A protein surface that mixes greasy side chains with charged ones poses an awkward problem: a binder has to cover the hydrophobic parts without stranding polar groups away from water. The target here, a colicin D immunity protein domain-containing protein from Pseudomonadota, offers such a site. It is mostly helical, with leucine, valine and isoleucine lying among glutamate, lysine and arginine.

The target sequence, possibly a single domain of the protein: MSSIEWLEPYILLVTQFVVGEVTAGQFEASYMDMFKNESREIPDDIYDVLNDLFSDVDAYCGDPDLRGDEDLDELTLLSRAKEALRKLT

The starting binder, a nanobody: QVQLQESGGGLVQPGGSLRLSCAASGFTFSDYFMSWVRQAPGEGREWVSSIFPRGGLTYYADSVKGRFTIARDNVKNTLYLLMDSLKSDDTAVYYCARIDLDDPNAPVSWGQGTQVTVSS

Here is the predicted structure of the unmutated complex.
Amino acid sequence: MSSIEWLEPYILLVTQFVVGEVTAGQFEASYMDMFKNESREIPDDIYDVLNDLFSDVDAYCGDPDLRGDEDLDELTLLSRAKEALRKLT
Amino acid sequence: QVQLQESGGGLVQPGGSLRLSCAASGFTFSDYFMSWVRQAPGEGREWVSSIFPRGGLTYYADSVKGRFTIARDNVKNTLYLLMDSLKSDDTAVYYCARIDLDDPNAPVSWGQGTQVTVSS
Repeated sequence: MSSIEWLEPYILLVTQFVVGEVTAGQFEASYMDMFKNESREIPDDIYDVLNDLFSDVDAYCGDPDLRGDEDLDELTLLSRAKEALRKLT
Repeated sequence: QVQLQESGGGLVQPGGSLRLSCAASGFTFSDYFMSWVRQAPGEGREWVSSIFPRGGLTYYADSVKGRFTIARDNVKNTLYLLMDSLKSDDTAVYYCARIDLDDPNAPVSWGQGTQVTVSS
């Protein structure tokens, strides 16, 4: 079974965020939905990368008035998304 | 110092074909994840296609899958987008993009773009 088929949607979505097609809010919503509905068997090392990015997405807060010290802003989320893309490719 | 120079755009009728090129310099081209991104007037950016530095893996947006082909020539330091079965919805400025995965804080590098116009 090809590992590339199940990985492709994550690579596509992360790339769309990195190049500016989707906003951080759109990326957050789409990534949360995709990962929460993931039912495929994923190798542990790849799963760890996707789960780490999920934690970053979960910590993202787009409203500076609501953002606490432990929350991520858009630029930090973008940096974490690029880091994930590097690890997956 | 990074330079990306797109070319090959033009006016074409629906159903037509074009080949876009992106000449790269100022970096080791073969090491980079490269993308095509397009932007129509008054619209946001739309990712079109990406290609891995090795392994030949390619990815396409659903809107272009089966019609467009991304390719690279690491000897000539050139990225290509072969576009077939063009539609009016494909009208946009097409940008070559380099994503630096080794420096997550580095911005995406962009070319100046090349205009593709699909009109009868």

Every structure and every verdict on binding below comes from computation, with no experiment behind it. Residues are numbered sequentially along each chain, not by an antibody scheme, and CDR1 to CDR3 are the nanobody's variable loops. Each step makes a change to the parent, the best design so far.

## Step 1: Y59→D

What happens when a tyrosine in the binder's CDR2 becomes a short, acidic aspartate?

Result: Y59→D ranks lower, and the parent stays. The tyrosine rests against target E8, I11 and L12, while the variant has no reliable predicted pose. Losing the ring and bringing a negative charge near E8 are plausible causes.

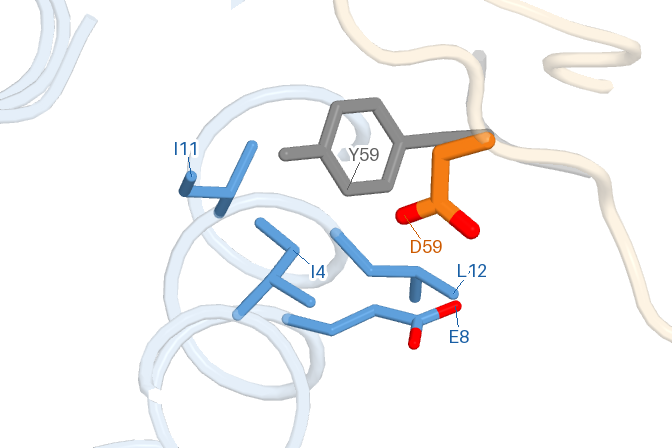
Y59→D, with the old side chain in gray, the new one in orange, and target I4, E8, I11 and L12 in blue. These views use one predicted model apiece and draw its polar contacts as dashes; a bond that most other predictions lack is treated as absent in the text.

## Step 2: F33→M

How does a flexible methionine compare with phenylalanine in CDR1?

Result: F33→M is superior by the score and becomes the parent. The ring only grazes target T15 and L85, whereas methionine settles against both, probably because it can bend to fit. Binder W47 also gains contact with target V19.

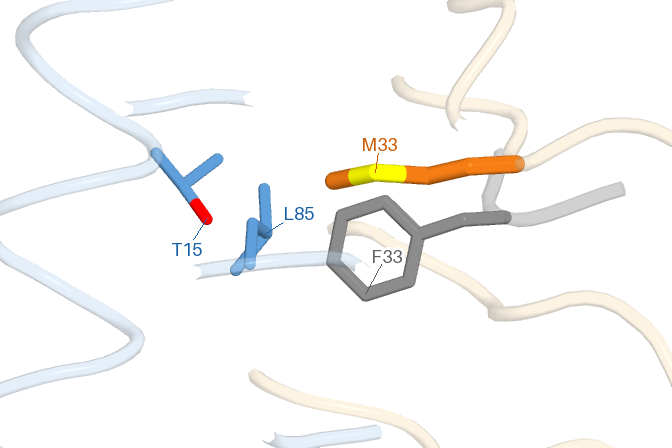
F33→M beside target T15 and L85.

## Step 3: L101→F

What does an aromatic ring do in place of this CDR3 leucine?

Result: L101→F ranks far lower. Either residue lies against target L85 and R86, but other contacts shift. Binder L57 and I99 gain target I4 and K82, respectively, while binder W47 and P104 lose V19 and E83. The bulkier ring may nudge the whole interface.

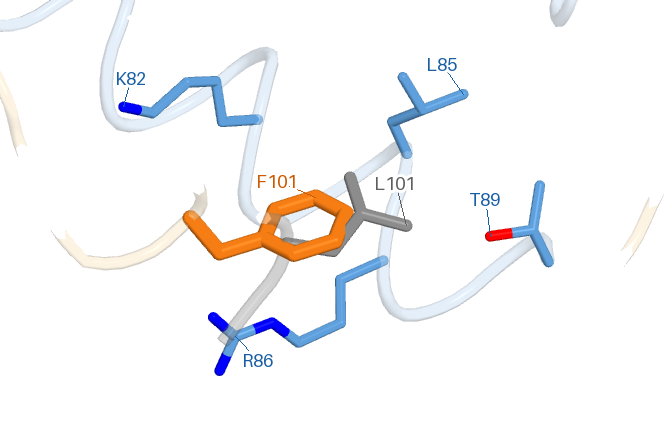
L101→F among target K82, L85, R86 and T89.

## Step 4: Y59→H

Can histidine's smaller, more polar ring stand in for the CDR2 tyrosine?

Result: By the score, Y59→H is far inferior. Histidine still touches target E8 and I11 and adds a hydrogen bond to E8, but it no longer reaches L12. The salt bridge from binder K65 to E8 also goes. These losses appear to outweigh the new bond.

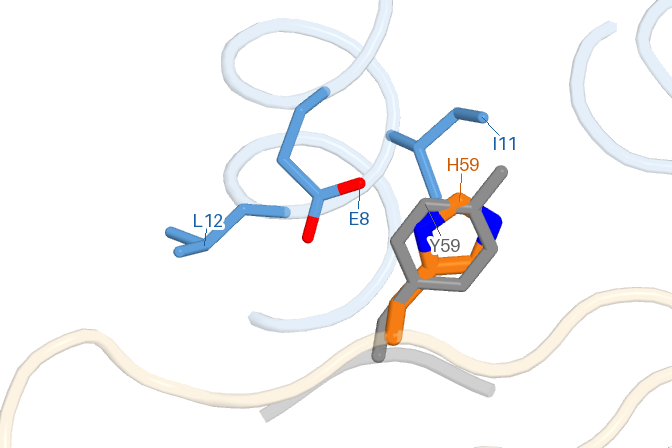
Y59→H facing target E8, I11 and L12.

## Step 5: M33→E

What if the CDR1 methionine becomes glutamate, similar in length but charged?

Result: M33→E ranks far lower. Methionine nestles against target T15 and L85, and the variant cannot be placed with confidence. A likely reason is the cost of burying a carboxylate beside a leucine.

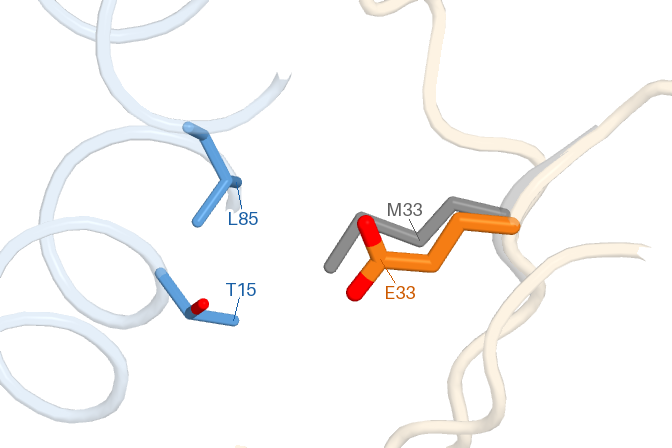
M33→E laid onto the parent's pose, near target T15 and L85.

## Step 6: A106→R

How does a long, positive arginine fare in place of a CDR3 alanine?

Result: A106→R is far inferior by the score. Alanine's backbone hydrogen-bonds to target K82, and with arginine no trustworthy pose emerges. Extra bulk and repulsion from the lysine could both contribute.

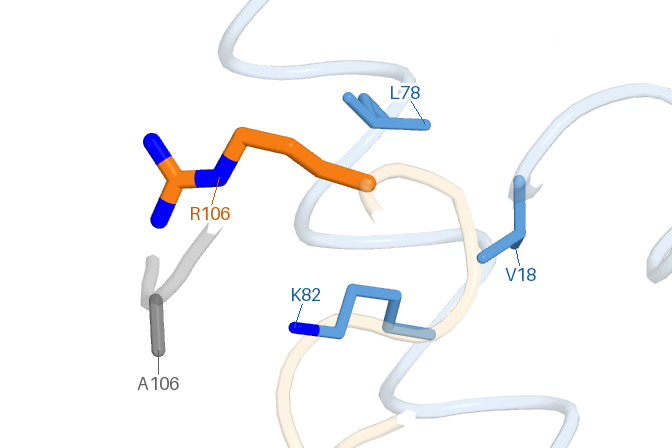
A106→R overlaid on the parent's pose, with target V18, L78 and K82.

## Step 7: F52→Y

What does adding a hydroxyl to this CDR2 ring do?

Result: F52→Y ranks lower. Tyrosine keeps phenylalanine's contacts with target L85 and T89 and adds a hydrogen bond to T15, but binder W110 loses target V19. The new bond may not repay that loss and the cost of pulling a hydroxyl out of water.

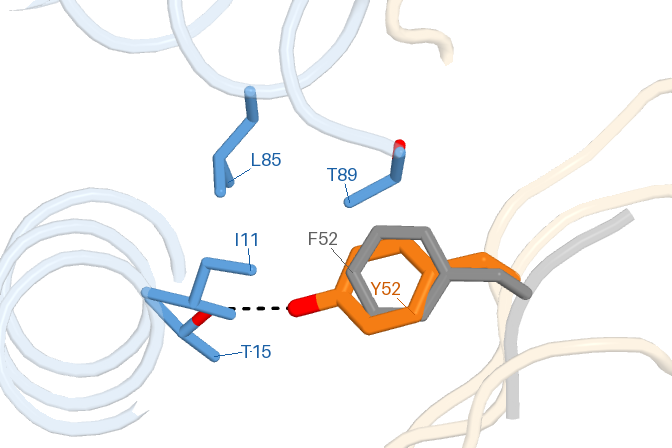
F52→Y with target I11, T15, L85 and T89.

## Step 8: P104→L

What follows when a rigid CDR3 proline gives way to leucine?

Result: P104→L ranks higher and is carried forward. Proline touches target S79 and E83. Leucine covers those and also leans on K82 and R86, keeping the backbone hydrogen bond to K82. Lysine and arginine have long hydrocarbon stems, which probably suit a greasy partner.

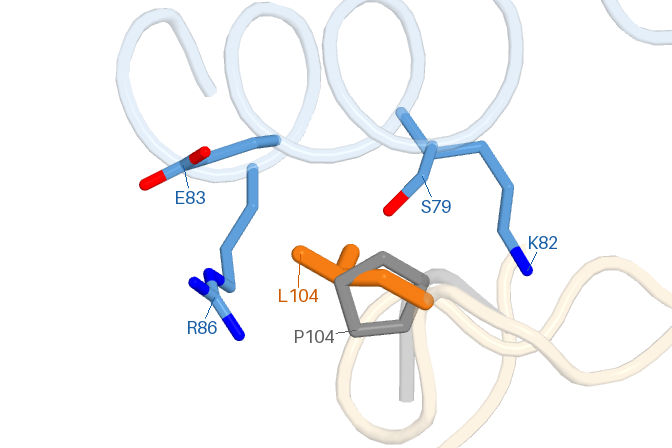
P104→L against target S79, K82, E83 and R86.

## Step 9: D103→Y

Does it matter if the neighboring CDR3 aspartate becomes tyrosine?

Result: D103→Y ranks about level, so the parent stands. Aspartate's backbone hydrogen bond to target K82 gives way to a glancing contact, while binder L101 gains packing against that lysine. The two effects may cancel.

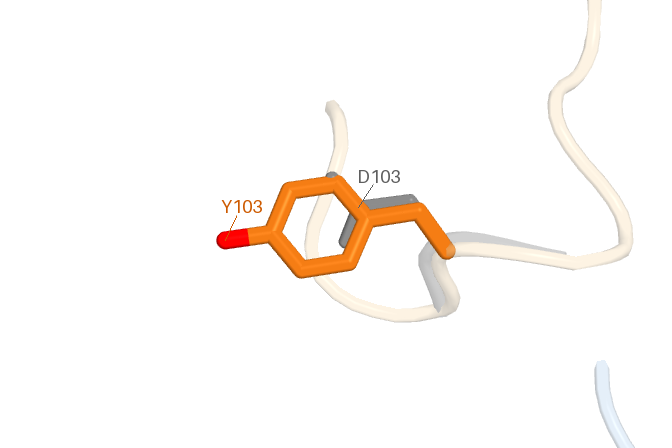
D103→Y, with no target residue near enough to draw.

## Step 10: V108→W

What comes of swapping a small CDR3 valine for tryptophan?

Result: The score puts V108→W far below the parent. Valine only brushes target V18, and the variant yields no dependable pose. A light contact need not mean spare room, and the large ring may crowd the interface or its own loop.

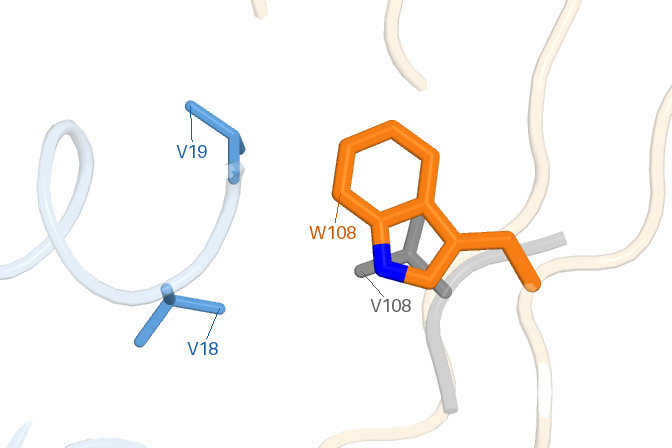
V108→W near target V18 and V19.

## Step 11: I99→V

What is the effect of trimming a carbon from this CDR3 isoleucine?

Result: I99→V is inferior by the score. Both side chains sit against target V18, so the contacts do not explain the drop. Valine may simply fill the space less fully.

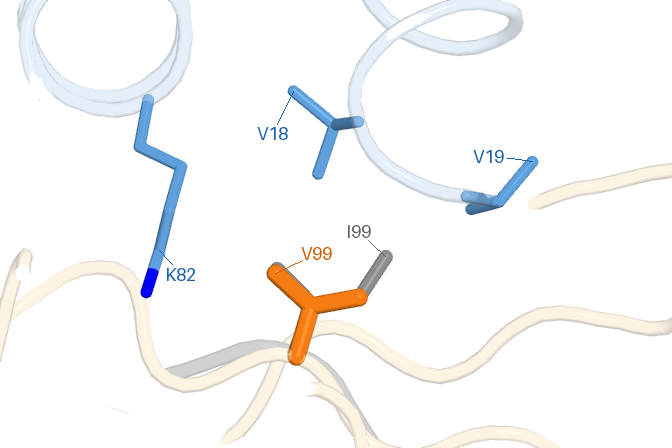
I99→V with target V18, V19 and K82.

## Step 12: A106→Q

How does uncharged glutamine do at the CDR3 alanine?

Result: A106→Q ranks lower. The backbone hydrogen bond to target K82 persists, binder L101 gains contact with K82, and the backbone of binder L104 bonds to target S79. These gains leave the decline unexplained.

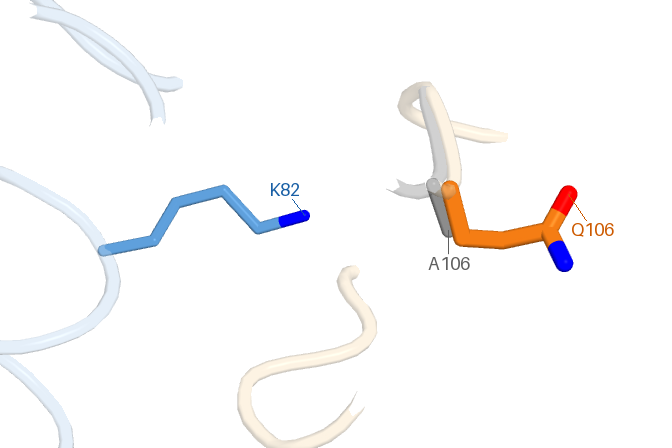
A106→Q beside target K82.

## Step 13: G55→N

What happens when a CDR2 glycine acquires an amide side chain?

Result: G55→N is superior by the score and joins the parent. Glycine has no lasting contact with the target, whereas asparagine touches target T89 and hydrogen-bonds to its backbone. This probably anchors the end of the target chain.

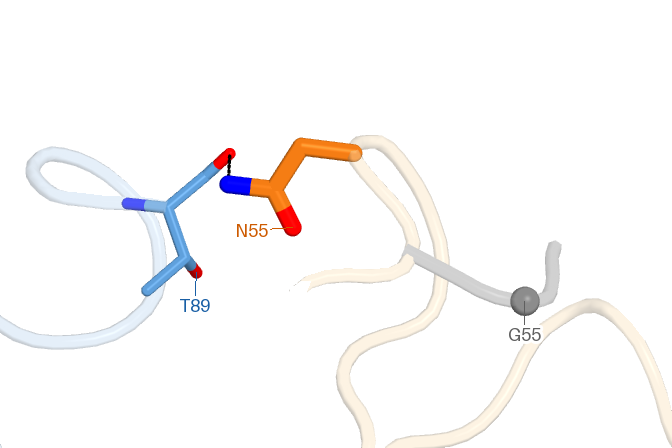
G55→N at target T89, with the old binder laid onto the new pose.

## Step 14: L104→P

With N55 in place, how does the original CDR3 proline compare?

Result: L104→P ranks lower, so leucine stays. Proline retains target S79, E83 and the backbone bond to K82, but gives up packing against K82 and R86. Binder L101 also loses its backbone hydrogen bond to R86. This supports the reading that leucine's reach matters.

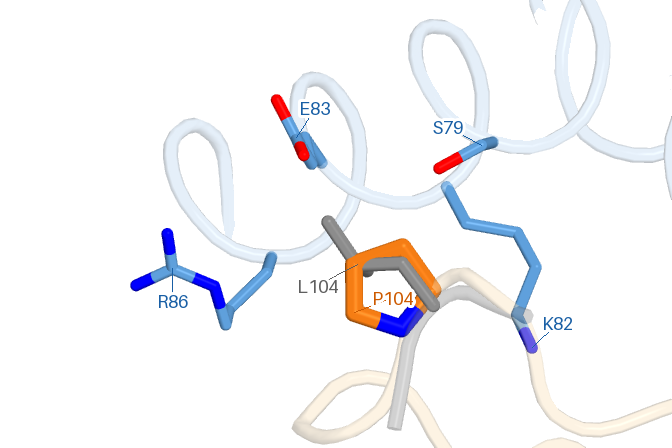
L104→P with target S79, K82, E83 and R86.

## Step 15: M33→F

And how does the original CDR1 phenylalanine compare in this parent?

Result: M33→F is far inferior by the score. This time the ring contacts target T15 and L85 as methionine does, and binder Y59 gains target I4. The contacts do not account for the gap, though the preference for methionine matches step 2.

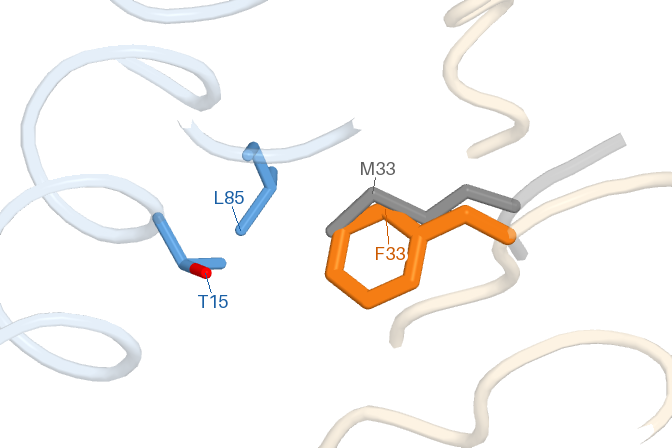
M33→F next to target T15 and L85.

## Step 16: A106→Y

What does an aromatic side chain bring to this CDR3 position?

Result: A106→Y ranks lower. Tyrosine makes the same backbone hydrogen bond to target K82 as alanine and adds no contact. With arginine and glutamine also ranking below alanine, small size seems to be the preference here.

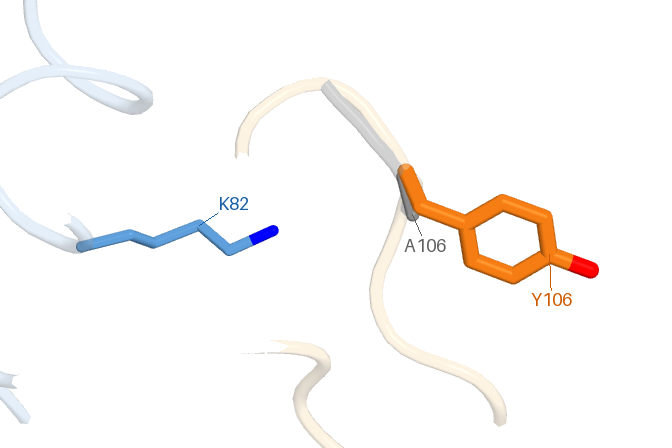
A106→Y alongside target K82.

## Step 17: S50→N

What if a CDR2 serine grows into asparagine?

Result: S50→N ranks far lower. Serine scarcely meets target T15, while asparagine hydrogen-bonds to it. However, binder M33 loses T15, and binder W47 and L104 lose their packing against target V19 and R86. The larger residue may wedge the surfaces apart.

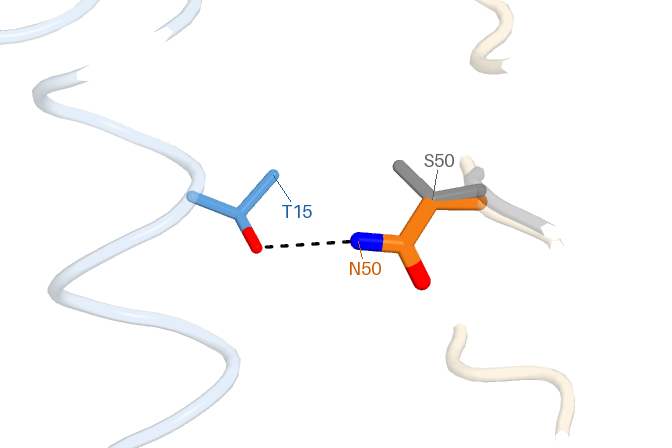
S50→N at target T15.

## Step 18: L104→F

How does phenylalanine compare with the leucine now at this CDR3 position?

Result: L104→F roughly ties by the score, and leucine is kept. The ring covers the same target S79, K82, E83 and R86, but its backbone bond to K82 goes, as does binder L101's to R86. Binder D102 gains a salt bridge to R86 and binder N105 a hydrogen bond to S79, while binder R54 brings a like charge near R86. Gains and losses appear to balance.

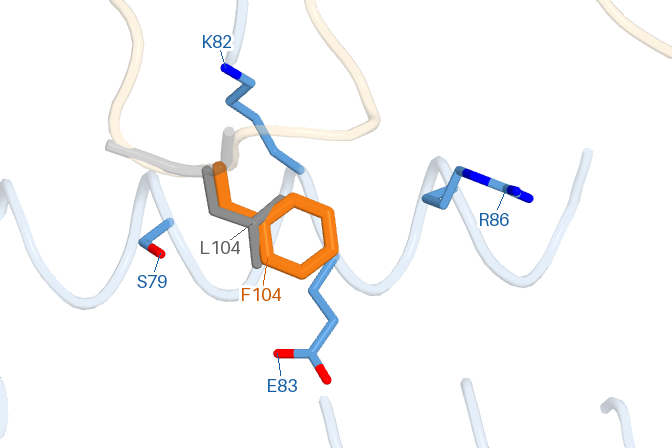
L104→F over target S79, K82, E83 and R86.

## Step 19: D103→G

What happens when this CDR3 aspartate loses its side chain altogether?

Result: D103→G is far inferior by the score. The backbone bond to target K82 survives, binder I99 gains target V19, and binder D102 forms a salt bridge with R86. Yet the binder's framework loses contacts, with V37 and R45 letting go of V19 and W47 of Q16. Since tyrosine is tolerated here, glycine's flexibility is a likelier cause than the missing charge.

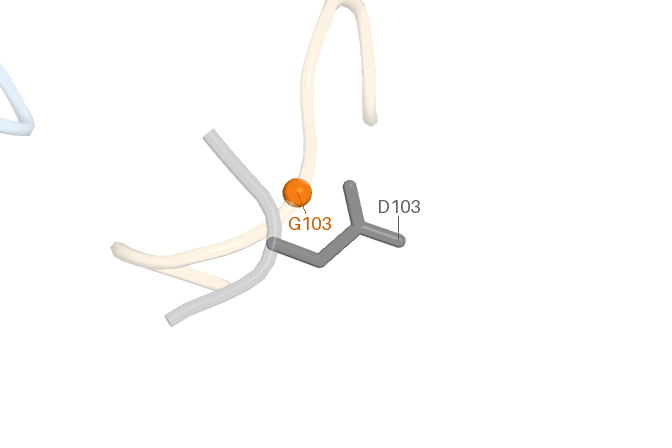
D103→G, with no target residue within drawing range.

## What this target wants

The best design carries F33→M, G55→N and P104→L. It ranks far higher than the start, and its interface is predicted with confidence.

Its sequence: QVQLQESGGGLVQPGGSLRLSCAASGFTFSDYMMSWVRQAPGEGREWVSSIFPRNGLTYYADSVKGRFTIARDNVKNTLYLLMDSLKSDDTAVYYCARIDLDDLNAPVSWGQGTQVTVSS

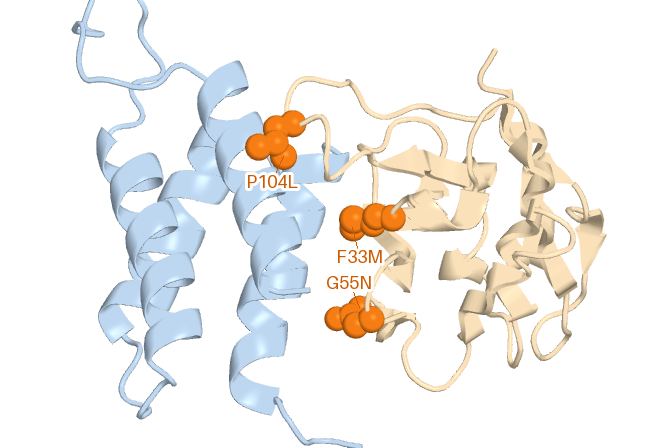
The final complex, with the target in pale blue, the binder in pale orange and the changed side chains as orange spheres.

The predictions favor a binder that spreads well-fitted hydrophobic side chains across both helical stretches of the site. Along the first, binder Y59 covers target E8, I11 and L12, and binder I99 meets V18. The nanobody's framework shares the work: W47 spans target L12, T15, Q16 and V19, while V37, R45 and W110 gather around V19 and K65 pairs with E8.

Along the second, the favored binder residues are a flexible methionine at 33 bridging target T15 and L85, phenylalanine at 52, leucine at 101, and leucine or phenylalanine at 104 to lie across the target's charged side chains. Target K82 is held by hydrogen bonds from the backbone of binder D100, D103, L104 and A106, so the shape of CDR3 probably matters. Alanine is preferred at 106, and asparagine at 55 adds a polar tie to target T89.

The predictions disfavor a negative charge at binder position 33, smaller residues at 59 and 99, extra bulk at 101, 106 and 108, and glycine at 103. They also count against hydrogen bonds that come at the expense of packing, as at 50, 52 and 59. The polar addition they favor is one that reaches a new partner and leaves the existing contacts in place.